User: The target is a carrier domain-containing protein from Micromonosporaceae, possibly one domain of a larger chain.

Target sequence: MNTVDATRANAESSLEQLVREIGRIPATDTTFGPHSELFDSGYIDSLGIVALTTYIEQQFGVAFTEEQLFDPRFVTVAGIAQIVATGAPSGPHRNRRE

Starting minibinder: SKEEAVKEVEEEAEKIVESLEKGVPEKEVKEELKKLAIRVLKEFEGKSEEEAKRIAKGIENLSPRFSKDIIVALVARSN

Here is the predicted structure of the unmutated complex.
Amino acid sequence: MNTVDATRANAESSLEQLVREIGRIPATDTTFGPHSELFDSGYIDSLGIVALTTYIEQQFGVAFTEEQLFDPRFVTVAGIAQIVATGAPSGPHRNRRE
Amino acid sequence: SKEEAVKEVEEEAEKIVESLEKGVPEKEVKEELKKLAIRVLKEFEGKSEEEAKRIAKGIENLSPRFSKDIIVALVARSN
């Protein structure tokens, strides 16, 4: 498992836990998982987006751009974790050549 | 205030989404949401008209409800 896969898996687990808390989804609910749709379902609304992006910035150091919020992947825990893994900065230094 | 702006945008966005139940075609609903998103991106995120249009075009690929929630979140999380 490479570093991006580890970051994605960690983010996915943390985000699922947070989404269950925000959406009041019981731990016993086996129908909810990382590919469950978050918004059309009613689990998450605009306040939930603010909570999610605040958590992500604090825990993973990733600030969401406006374009990332309008990303079709932002509608599932797995999709958000993928965005975090590909956009996660490693603190004050750059990960790509520029 | 920020709280008043959030409520006003939320009410406008919800009205647009609810028009689906009145038979307004989804494509037209998405166009109205794009107009709202452009205004929000310019007013609260400091984007130019062209930049806001580029960003808001993403709504074409999103559900109206998700688009509403994003638009409201943009206002709520702005400085």

What is the site like?

Reply: It is mostly helical. The target presents hydrophobic Phe39, Ile49, Leu69, Phe70 and Phe74, along with polar Ser46 and acidic Asp40, Asp45, Glu66 and Glu67. All structures and binding effects here are predictions from modelled interfaces, not measurements.

User: What does the first trial, Arg77→Leu in binder helix 4, do?

Reply: Predicted binding is essentially unchanged, so the parent sequence, the best design so far, stays. Arginine hydrogen-bonds to the backbone of target Phe64 and rests against target Leu69. Leucine instead touches target Val50, apparently an even trade.

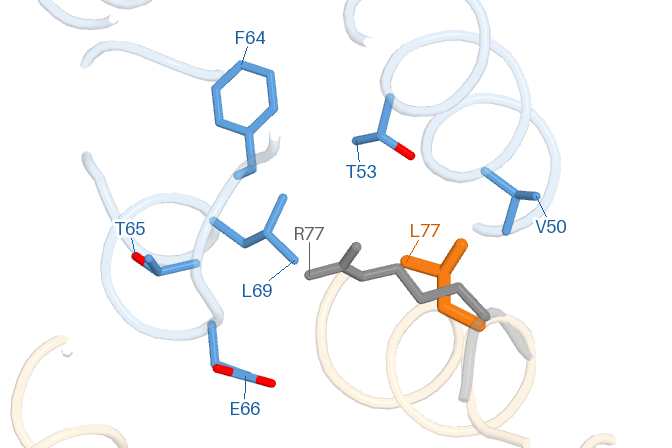
Arg77→Leu near target Val50, Phe64 and Leu69, with the old side chain gray, the new one orange and target residues blue. Each close-up shows one of several predicted models, with close polar atoms joined by dashes; the text goes by what most predictions agree on, which may be fewer bonds.

User: What about Leu41→Asp/Leu74→Arg, in helices 2 and 4?

Reply: The pair is predicted to destabilize the complex severely and is dropped. Both leucines lie against target Glu66, and binder Leu74 also meets target Phe70. The variant has no reliable pose. Charging two hydrophobic positions may be the cause, but their shares cannot be separated.

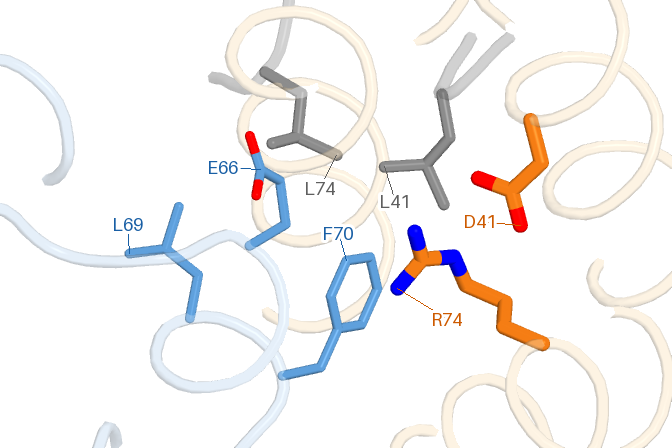
Leu41→Asp/Leu74→Arg laid onto the parent's pose, beside target Glu66, Leu69 and Phe70.

User: And Lys68→Leu in helix 4?

Reply: This is a better predicted binder and becomes the parent sequence. Neither residue keeps a steady contact with the target. Nearby, binder Arg65 now touches target Asp40, while binder Ile70 leaves target Ile49. The benefit may be indirect, perhaps through how helix 4 sits.

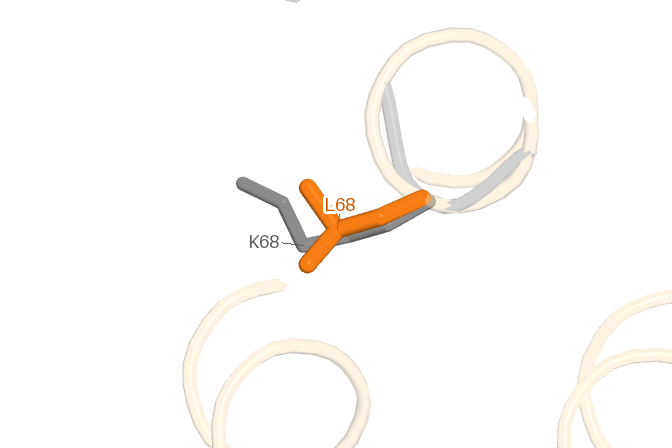
Lys68→Leu, with no target residue close enough to draw.

User: How does its neighbour, Asp69→His, fare?

Reply: The modelled interface deteriorates, so aspartate stays. Both residues touch target Phe39 and Asp45 and hydrogen-bond to the backbone of target Ser46. Histidine adds further hydrogen bonding to that serine and removes a negative charge near Asp45. Both look favorable, so the contacts do not explain the loss.

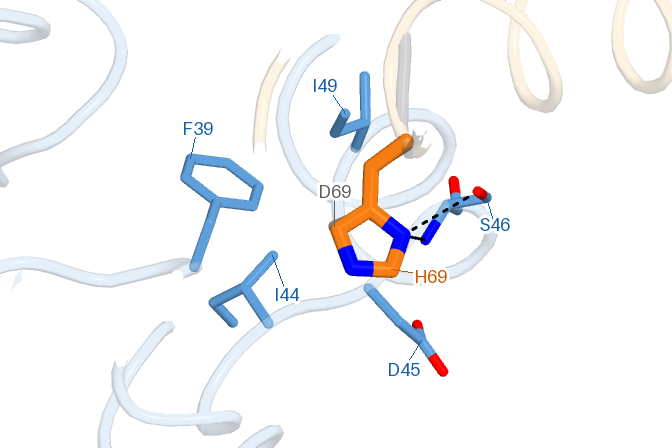
Asp69→His beside target Phe39, Asp45 and Ser46.

User: What if a helix 2 edit joins it, as Glu45→Val/Asp69→His?

Reply: This is a poorer predicted binder than the parent sequence and is set aside. Valine keeps the contact with target Glu66 without glutamate's like charge, and histidine again bonds to target Ser46. Binder Arg77 trades its bond to target Phe64 for a salt bridge with target Glu57. Removing the repulsion does not rescue histidine here.

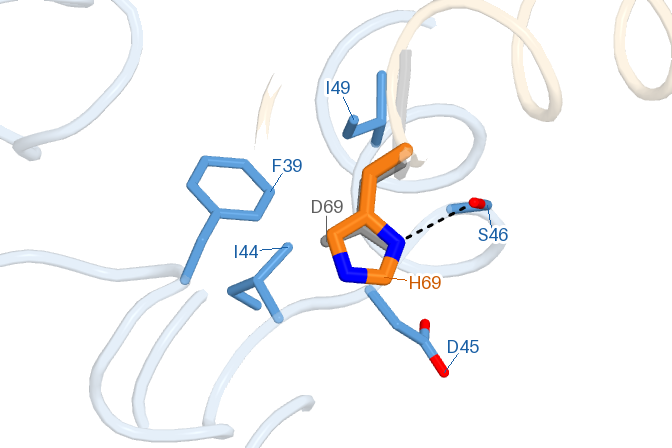
Asp69→His from the paired edit, near target Phe39, Asp45 and Ser46.

User: What happens with Ala73→Ser in helix 4?

Reply: The modelled interface deteriorates sharply, and alanine is retained. Both side chains sit against target Ser46 and Ile49, but serine gains no hydrogen bond to the target. An unpaired hydroxyl beside isoleucine is probably costly, and serine also favors helices less.

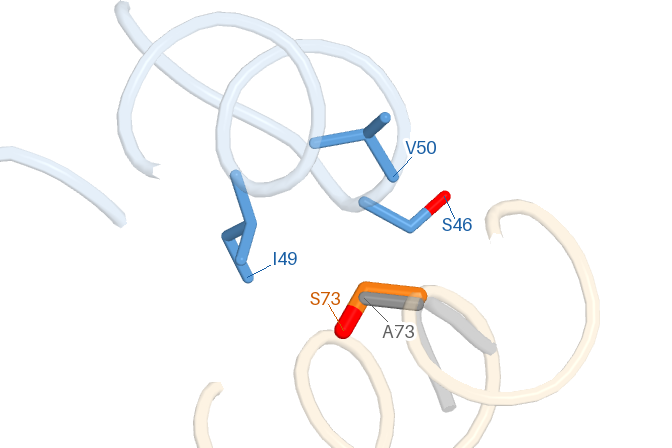
Ala73→Ser facing target Ser46, Ile49 and Val50.

User: And Phe66→Ala/Asp69→His, both in helix 4?

Reply: Together they are predicted to stabilize the complex, giving a new parent sequence. Phenylalanine reaches target Phe39, Phe74 and Val75, whereas alanine touches only Phe39. Histidine bonds to target Ser46, binder Ile70 gains target Phe74, and binder Ile71 gains target Phe70.

Since histidine alone fares worse, the alanine makes the difference in this pairing. Removing the ring may let the helix settle better, though alanine is untested without histidine.

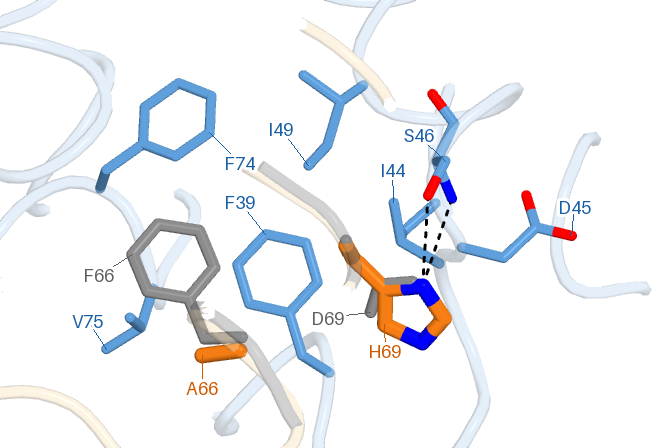
Phe66→Ala/Asp69→His near target Phe39, Ser46, Phe74 and Val75.

User: What about Arg54→Gln/His69→Ala, in helices 3 and 4?

Reply: The result is a far poorer predicted binder and is discarded. Glutamine loses arginine's salt bridge with target Glu67. Alanine keeps target Phe39 but gives up histidine's contact with target Asp45 and its bonds to target Ser46. Either loss could matter.

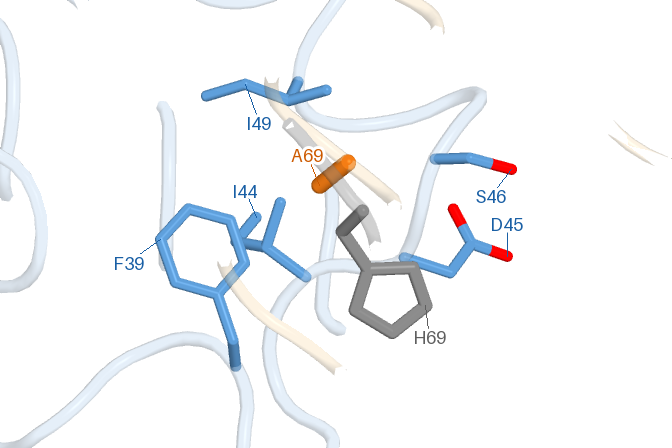
His69→Ala from the paired edit, beside target Phe39, Asp45 and Ser46.

User: How does Ala37→Tyr/Arg77→Met, in helices 2 and 4, compare?

Reply: It is predicted to destabilize the complex, so the parent sequence stands. Tyrosine leans on target Phe70, which alanine only grazes, but binder Ile55 and Ile71 lose that ring. Methionine touches target Val50, giving up arginine's bond to target Phe64 and its current salt bridge with target Glu66. Tyrosine may be displacing useful packing, but neither edit is isolated.

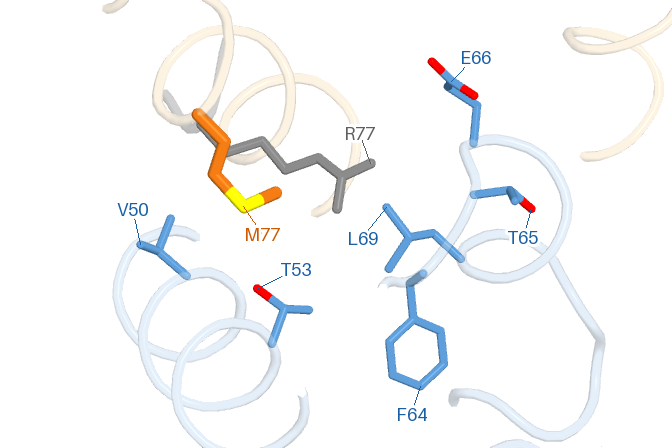
Arg77→Met from the paired edit, near target Val50, Phe64 and Glu66.

User: And Glu45→Arg/His69→Phe?

Reply: The modelled interface holds about level, and neither edit is kept. Arginine turns a like-charge encounter with target Glu66 into a salt bridge, while binder Arg77 loses its own bridge there. Phenylalanine adds target Ile44 but hydrogen-bonds to target Ser46 only through its backbone. Gains and losses may cancel.

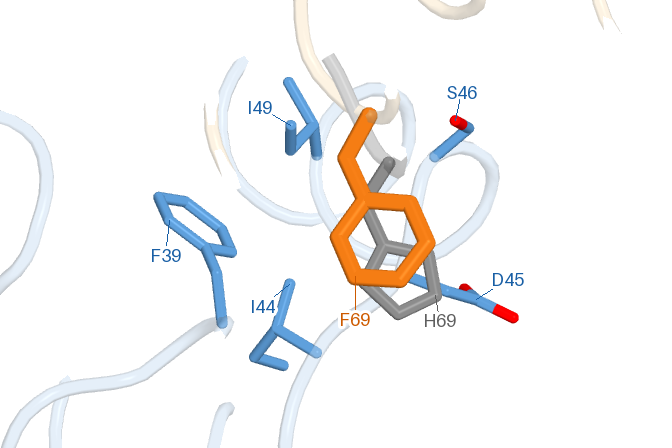
His69→Phe from the paired edit, near target Phe39, Ile44, Asp45 and Ser46.

User: What does Ala66→Met/Leu74→Phe do in helix 4?

Reply: It is predicted to destabilize the complex greatly and is dropped. Methionine extends beyond target Phe39 to target Phe74 and Val75, and the new phenylalanine adds target Leu69. Meanwhile binder Ile70 loses target Phe74, and binder Ile71 loses target Phe70. Extra bulk at either position may prop the helix away.

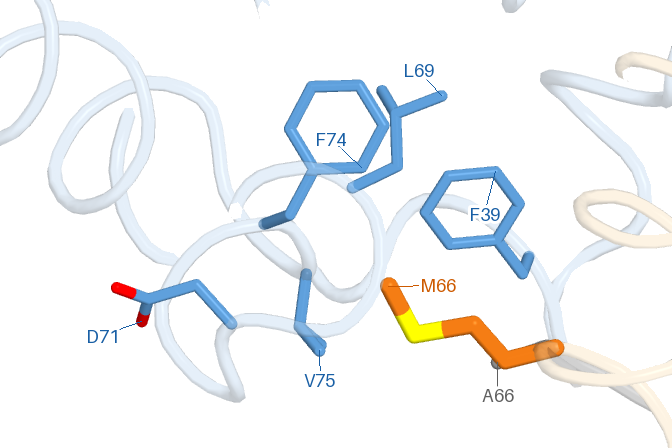
Ala66→Met from the paired edit, near target Phe39, Phe74 and Val75.

User: What about Ile70→Asn in the same helix?

Reply: This is a much poorer predicted binder, so isoleucine remains. Both residues sit among target Leu69, Phe70 and Phe74, and asparagine even hydrogen-bonds to that leucine's backbone. This probably cannot repay placing a polar amide in such hydrophobic surroundings.

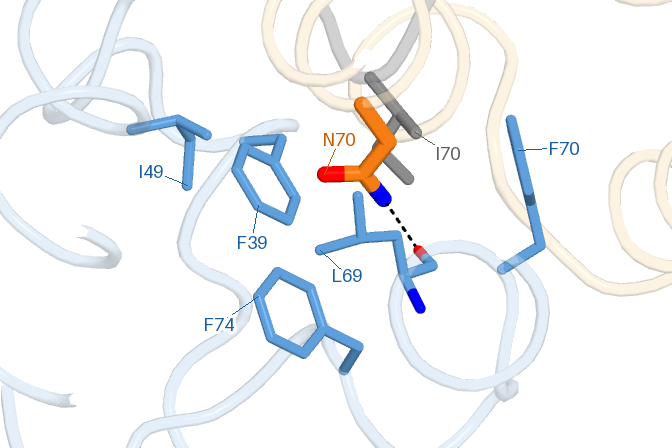
Ile70→Asn among target Leu69, Phe70 and Phe74.

User: How about Glu45→Lys/His69→Tyr?

Reply: Predicted binding barely moves, and the parent sequence stays. Lysine replaces the repulsion with a salt bridge to target Glu66, while binder Arg77 shifts from Glu66 and Phe64 to Val50 and Thr53 on the target. Tyrosine adds target Ile44 but lacks histidine's side-chain bonds to target Ser46. Another ring seems tolerable, at least alongside a positive residue at binder position 45.

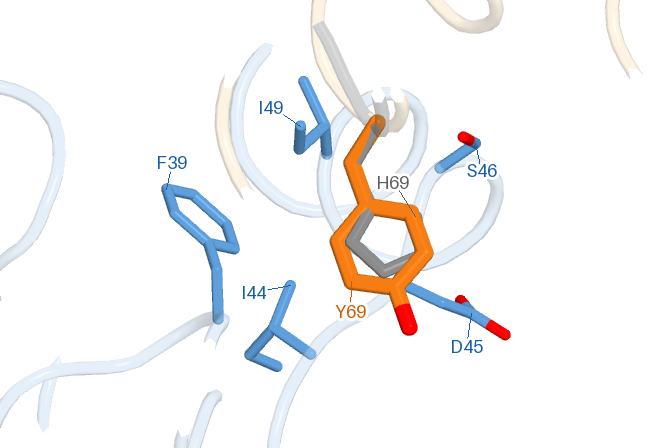
His69→Tyr from the paired edit, near target Phe39, Ile44, Asp45 and Ser46.

User: And Ile59→Val in helix 3?

Reply: The edit is predicted to be roughly neutral and is not adopted. Valine touches target Phe70 just as isoleucine does, so the extra carbon appears dispensable.

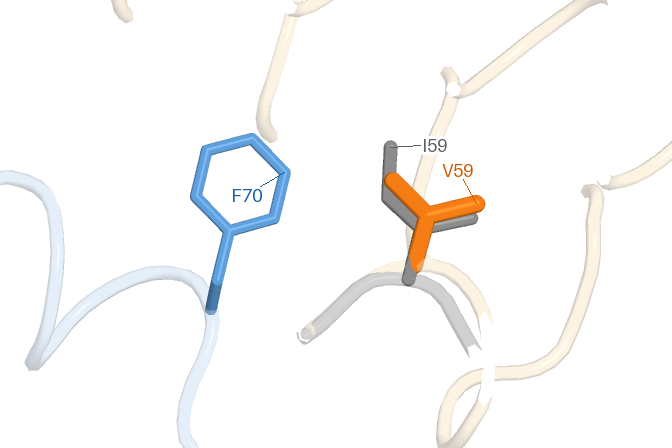
Ile59→Val beside target Phe70.

User: What does Leu74→Lys do in helix 4?

Reply: The modelled interface deteriorates, and leucine is kept. Lysine forms a salt bridge with target Glu66 but loses leucine's contact with target Phe70. Binder Arg77 also leaves Glu66 and Phe64 for Val50 and Glu57 on the target. Covering the aromatic ring seems worth more here than pairing charges.

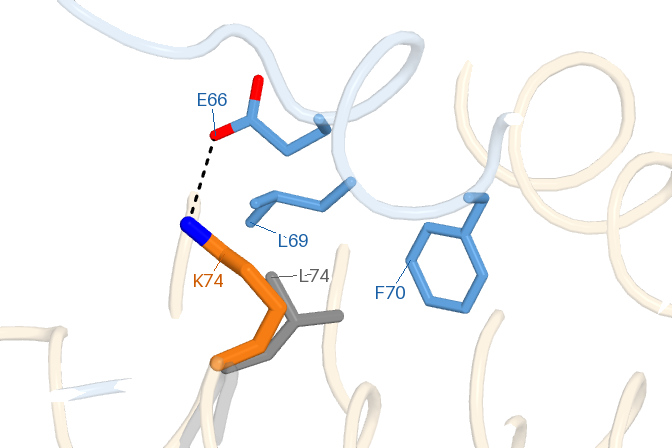
Leu74→Lys near target Glu66, Leu69 and Phe70.

User: And Arg54→Lys/Ser63→Val, in helix 3 and the following loop?

Reply: The pair makes a poorer predicted binder and is not carried forward. Despite its charge, lysine does not maintain the salt bridge with target Glu67. Valine cannot make serine's hydrogen bond to target Asp40 and only brushes that residue and target Glu37. Either lost interaction could be responsible.

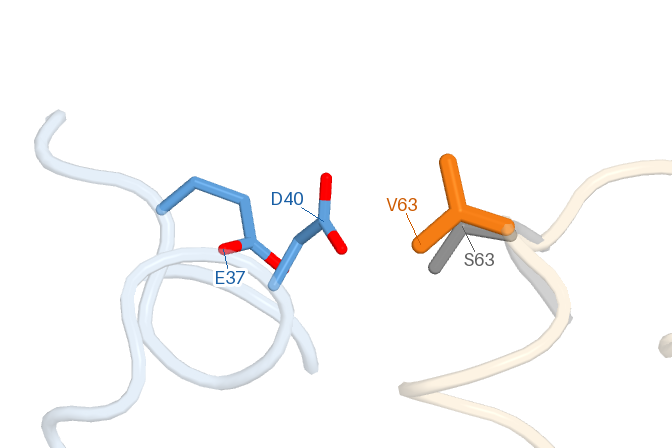
Ser63→Val from the paired edit, near target Glu37 and Asp40.

User: Which design is best overall?

Reply: The one carrying Phe66→Ala/Lys68→Leu/Asp69→His. It is a far better predicted binder than the start, with a confidently modelled interface.

Final sequence: SKEEAVKEVEEEAEKIVESLEKGVPEKEVKEELKKLAIRVLKEFEGKSEEEAKRIAKGIENLSPRASLHIIVALVARSN

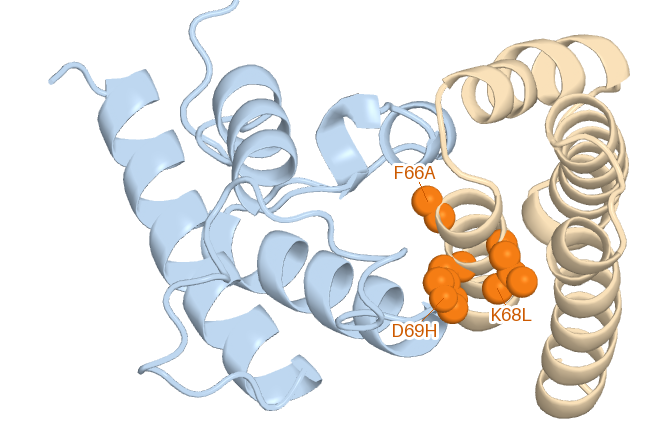
The final complex, with the target pale blue, the binder pale orange and side chains that differ from the start as orange spheres.

User: So what does this target want from a binder?

Reply: The predictions favor a close-fitting, largely hydrophobic helix 4. Binder Ile70 and Leu74 cover the patch around target Phe70, helped by binder Ile55, Ile71 and isoleucine or valine at 59. Binder Ala73 suits target Ile49, and leucine is preferred to lysine at binder position 68, away from the contact surface.

Facing target Phe39 and Ser46, the favored binder combination is a small Ala66 with His69. Phenylalanine or tyrosine at 69 does about as well when paired with a positive residue at 45. At the edge, the models support keeping binder Arg54 for target Glu67 and binder Ser63 for target Asp40, although the evidence comes from paired edits.

They disfavor polar replacements at binder positions 70, 73 and 74, and a bulky residue at 66 alongside His69. An added hydrogen bond or salt bridge does not appear to compensate for losing a good hydrophobic fit.